Client: My target is a DUF4312 family protein from Tessaracoccus.

Target sequence: MQTEDRKVTVTGKGETLQRAFQDALNDMRRQLLKGKPEALLNADPVEVKVLKAVRHVWTEKFFGLFFKRQRENYLLTIRFTVRVSFVDLTTIDITEVAEQPGWTQRVLQMK

Starting minibinder, 79 residues: SEEEAVDAATRAEQDANAEAIEESETNEELDELSNELFDRVLERAGVPESHPKVGPLKILFKVEQRLFRQFLRAQRAAQ

Folding the sequences together gives this model.
């Protein structure tokens, strides 16, 4: 069993700050699981550092000044540090299930 | 339309889940909620519990909910 701190830099975007953060968490999951021959046993968050936050705000108008609505969009760049405990699987053959294309994609993009 | 009704129901469920996540007081309470939410996600995706990636995904899903709760609480405190 091995333990290490993994740093991933991710982006997230959305029409609210909440959605942008949740999108960043989804990217974190994808990066932490990508192509690693290991069995995760435990994971704990260690650090969250917002490297960049951009808020784009504009006004949508309909037929002149009669109807106005303020809109916004957020882009976050965040570095997550996660402490993981795992077992290296390089001595174990991994069987890929090819008959369910998109199954892996859906699991990695849950939520 | 049918698509619009599904989107509205999905958004309402996401909002309810966020409220429950924010309101959980301990990591143990959040972990119990997270188990429930994760089971729903697997069921909807059609992923069997025996799939070898379910374990790693569940571990990371719990990290995600802890980080999300922290974010939701920080956002509320800033209001």

Where is the site?

Consultant: It spans a helical stretch of the target, L17 to L33, and strand residues including L40 to P45, F80 and V82. The binder starts out meeting it mainly through helix 3. All structures and binding outcomes here are computed predictions, not measurements.

Client: Would the binder mutation H51I be expected to raise or lower binding?

Consultant: Lower it sharply, most likely. H51 sits in a loop against target W103, and with isoleucine the complex cannot be placed reliably. A flat ring may suit that tryptophan better than a branched chain. The starting design remains the incumbent, our best so far.

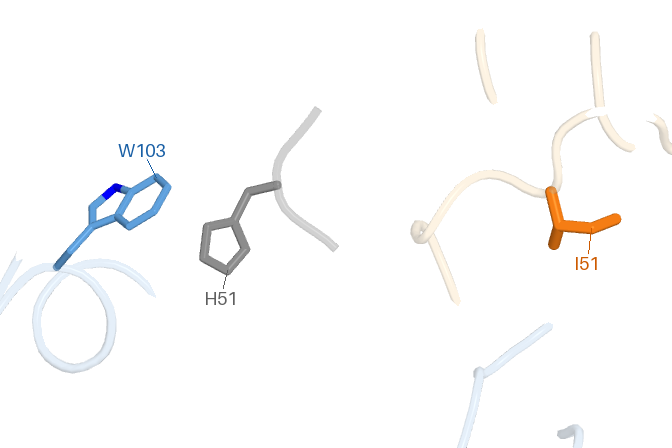
H51I beside target W103, with the old side chain gray, the new orange and target residues blue. Only one of the repeated predictions is pictured each time, with dashes for its possible hydrogen bonds; the text counts only contacts that most of the models share.

Client: Would V63I be worth keeping?

Consultant: No, predicted binding declines. Both side chains reach from helix 3 to target A43 and P45, so the contacts don't explain it. Perhaps there is little room for another carbon.

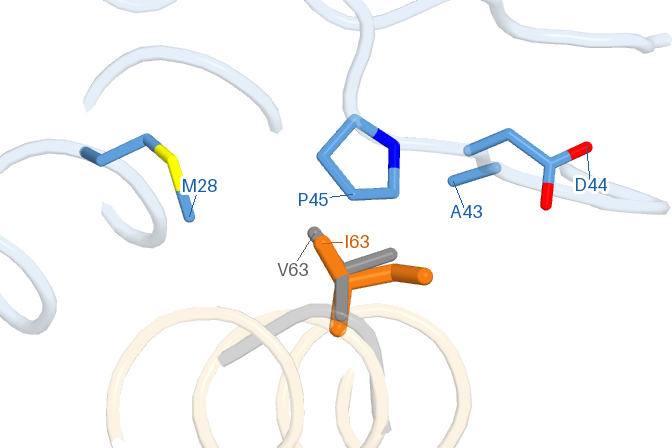
V63I with target M28, A43, D44 and P45.

Client: Should I expect L60I to boost binding?

Consultant: Yes, a boost is predicted. This helix 3 position still rests against target R29, L32, L33 and L40. Binder V63 now reaches target V82, while binder P56 eases off L40. Branching nearer the backbone may seat the helix better. This variant becomes the incumbent.

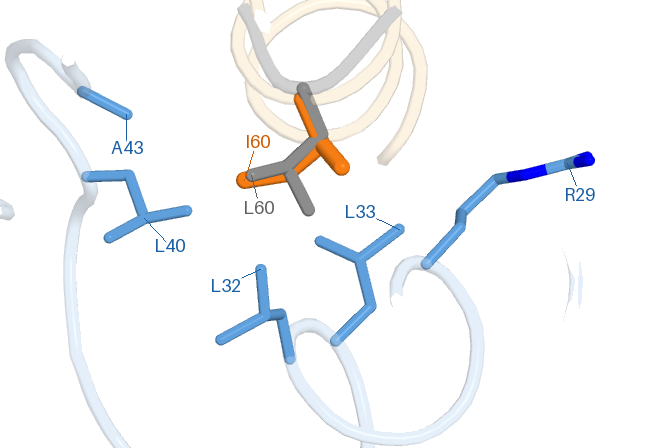
L60I with target R29, L32, L33 and L40.

Client: Relative to that incumbent, would Q70R raise or lower binding?

Consultant: A large drop is expected. Q70, on helix 3, has no consistent partner, whereas arginine hydrogen-bonds to the backbone of target V46. Binder R11 also gains contacts with target E15 and R19, and binder F68 with target F21. These gains leave the decline unexplained: more contacts need not mean a better design.

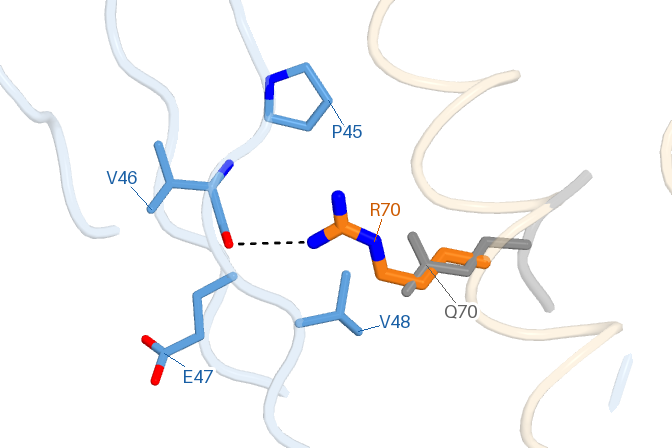
Q70R with target P45, V46, E47 and V48.

Client: If E64Q were adopted, would it be worth keeping?

Consultant: No, modelled binding falls steeply. E64, on helix 3, lies against target R29 and forms a salt bridge with it. Glutamine is similar in size but neutral, and yields no dependable complex, suggesting that the charge matters.

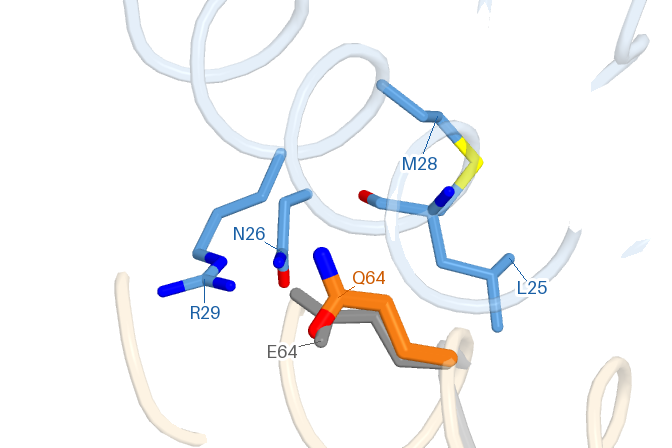
E64Q with target L25, N26, M28 and R29.

Client: Should I expect a boost from F71T?

Consultant: No, expect a large decline. F71, late in helix 3, covers target L17, Q18 and F21. With threonine the binder's placement becomes uncertain, probably because a small polar group cannot cover that largely hydrophobic patch.

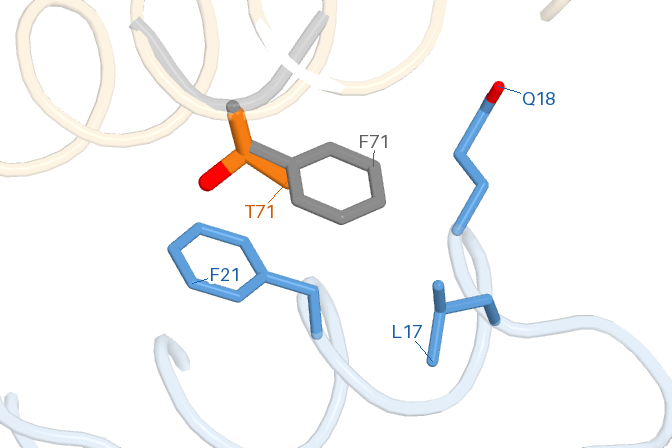
F71T with target L17, Q18 and F21.

Client: Which way would Q75Y move binding?

Consultant: Far down, by prediction. Q75, a turn further along, only grazes target L17 and Q18, and the tyrosine variant finds no convincing fit. The ring might crowd the interface, but such light contacts offer little explanation.

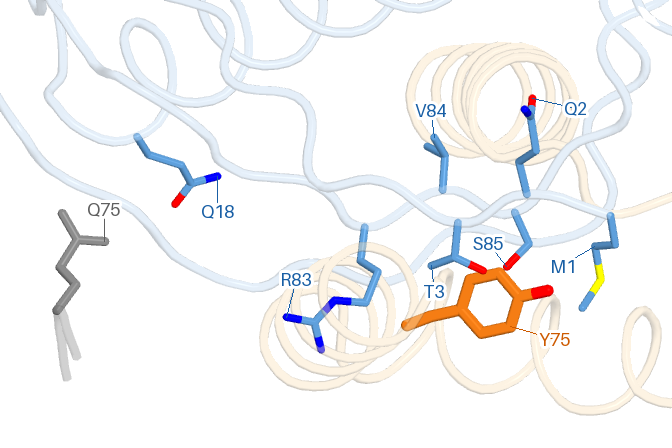
Q75Y with target residues including M1, Q18 and R83.

Client: Would F68A be worth adopting?

Consultant: No, computed binding drops heavily. F68 stretches from helix 3 across target Q18, Q22 and L25. Alanine presumably leaves a gap there, and no reliable arrangement emerges.

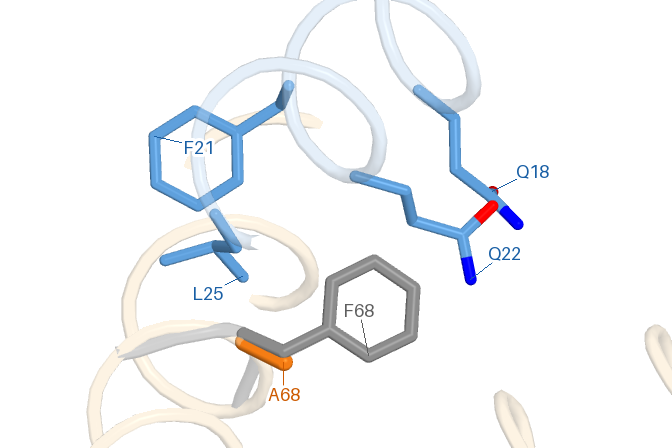
F68A with target Q18, F21, Q22 and L25.

Client: Should I expect F68Y to boost binding?

Consultant: Yes, a gain is predicted. Tyrosine stays against target Q22 and hydrogen-bonds to Q18, though the L25 packing goes. Its hydroxyl plausibly suits these polar glutamines. On binder helix 1, E3 now meets target R30, and D7 meets N26 and forms a salt bridge with R29. Binder L72 loses target Q18. The incumbent now carries L60I and F68Y.

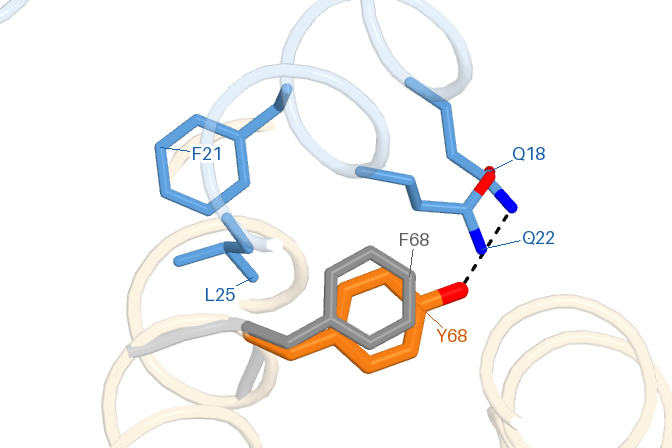
F68Y with target Q18, F21, Q22 and L25.

Client: Against that incumbent, would P56V raise or lower binding?

Consultant: Lower it greatly, the predictions say. P56, early in helix 3, just brushes target L33 and L40, and valine makes no lasting contact. Binder E3 loses target R30, and binder V63 loses V82. Proline may matter for shaping the start of the helix.

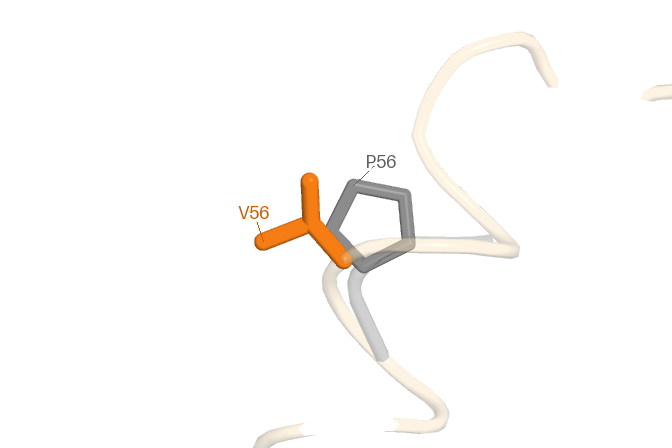
Close-up of P56V in the binder.

Client: Would F71W be worth keeping?

Consultant: No, predicted binding is much weaker. The binder shifts, and the ring leaves target L17, Q18 and F21 to skim target E60. Binder E3 loses target R30, and D7 loses N26 and R29. Tryptophan may be too bulky for the original patch.

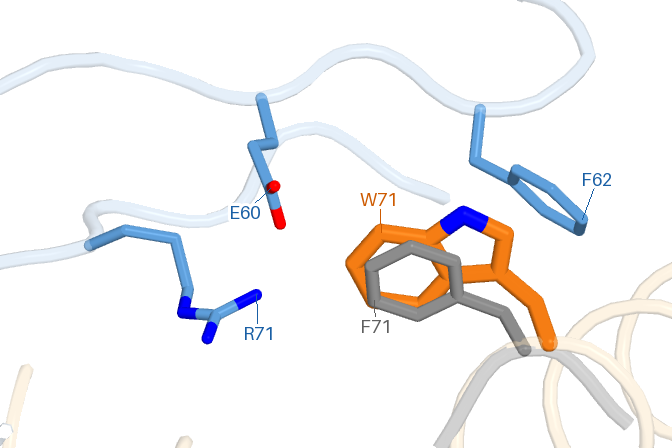
F71W with target E60, F62 and R71.

Client: Should I expect Y68H to improve binding?

Consultant: No, expect a steep decline. Tyrosine's bond to target Q18 and packing against Q22 give way to an uncertain complex. Histidine's smaller, more polar ring may be unable to do both jobs.

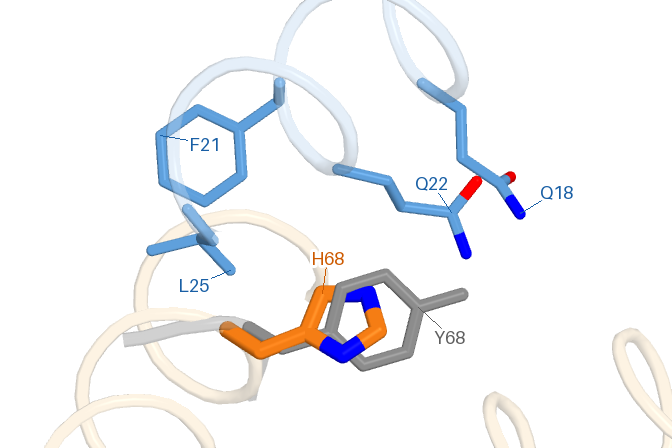
Y68H with target Q18, F21, Q22 and L25.

Client: Would Y68N raise or lower it?

Consultant: Lower it greatly, in the modelling. Asparagine can hydrogen-bond, yet gives no trustworthy fit against target Q18 and Q22. Taken with alanine and histidine, this suggests that a six-membered ring comes first and the hydroxyl is a bonus.

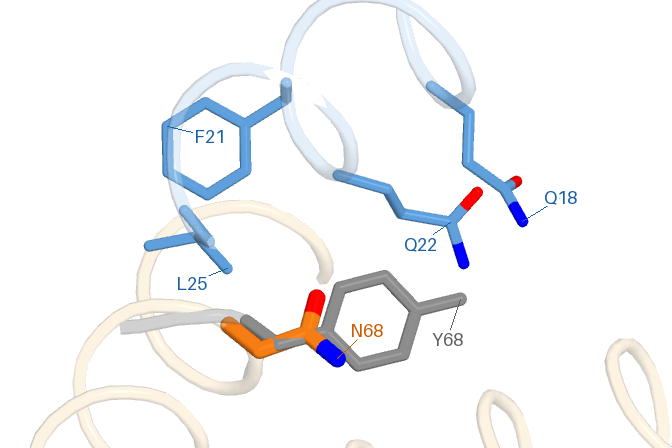
Y68N with target Q18, F21, Q22 and L25.

Client: If R11Y were adopted, would it be worth keeping?

Consultant: Not especially; predicted binding barely changes. R11, on helix 1, lies against target R19, another positive charge. Tyrosine removes that pairing, touches target R19, Q22 and D23, and hydrogen-bonds to D23 and N26. Binder E64 also gains target L25, and binder L67 gains F21. The contacts don't explain why this brings no benefit. The incumbent keeps R11.

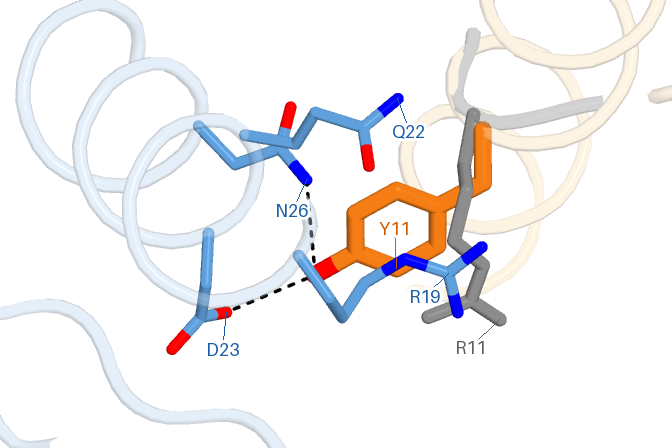
R11Y with target R19, Q22, D23 and N26.

Client: Should I expect D7N to boost binding?

Consultant: No, expect little change. Both side chains touch target N26 from helix 1, but salt bridges to target R29 and R30 give way to a hydrogen bond with R29. Binder E3 now pairs with R30 and binder T10 hydrogen-bonds to R29, which may compensate. D7 stays.

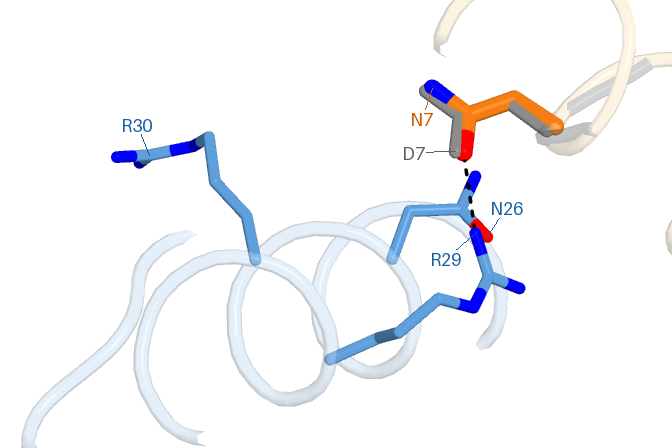
D7N with target N26, R29 and R30.

Client: Would F71D be expected to raise or lower binding?

Consultant: Lower it severely, most likely. Without the ring against target L17, Q18 and F21, the binder has no clear placement. Burying a short, charged side chain there is probably costly.

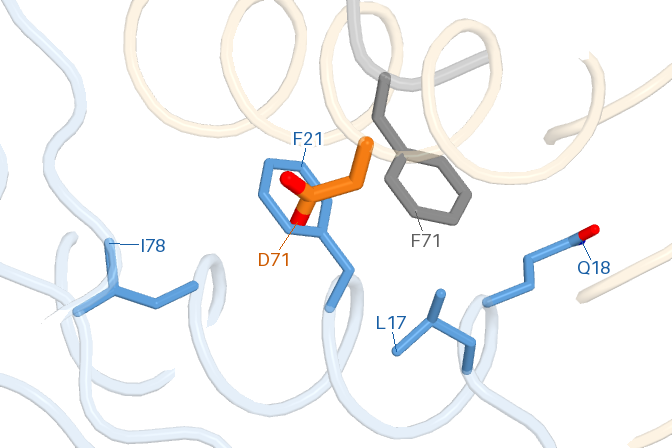
F71D with target L17, Q18, F21 and I78.

Client: Which design comes out best?

Consultant: The one carrying L60I and F68Y. It is predicted to bind far better than the starting design, with a confidently modelled interface.

Its sequence: SEEEAVDAATRAEQDANAEAIEESETNEELDELSNELFDRVLERAGVPESHPKVGPLKIIFKVEQRLYRQFLRAQRAAQ

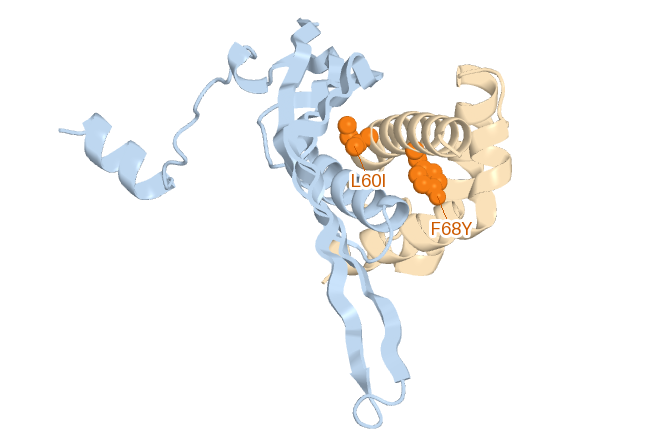
The final complex, with the target pale blue, the binder pale orange, and the L60I and F68Y side chains as orange spheres.

Client: So what does this target want from a binder?

Consultant: The predictions favor a hydrophobic face on binder helix 3: I59 along target L40 to A43, I60 against L32 and L33, a compact V63 at A43 and P45, and L67 against L25, M28 and F80. Further along, they favor tyrosine at binder position 68, beside target Q18 and Q22, and phenylalanine at 71, over target L17 and F21.

Opposite charges flank that face, with binder E64 at target R29 and binder R66 at target D44, though only E64 is tested here. Helix 1 adds polar contacts and seems more tolerant, at least of D7N and R11Y.

The predictions argue against neutralizing binder E64, shrinking position 68, enlarging 63, or making 71 small, charged or bulkier. They also advise caution at binder H51, P56, Q70 and Q75, where a mutation can cost a great deal even though the original residue has little contact with the target.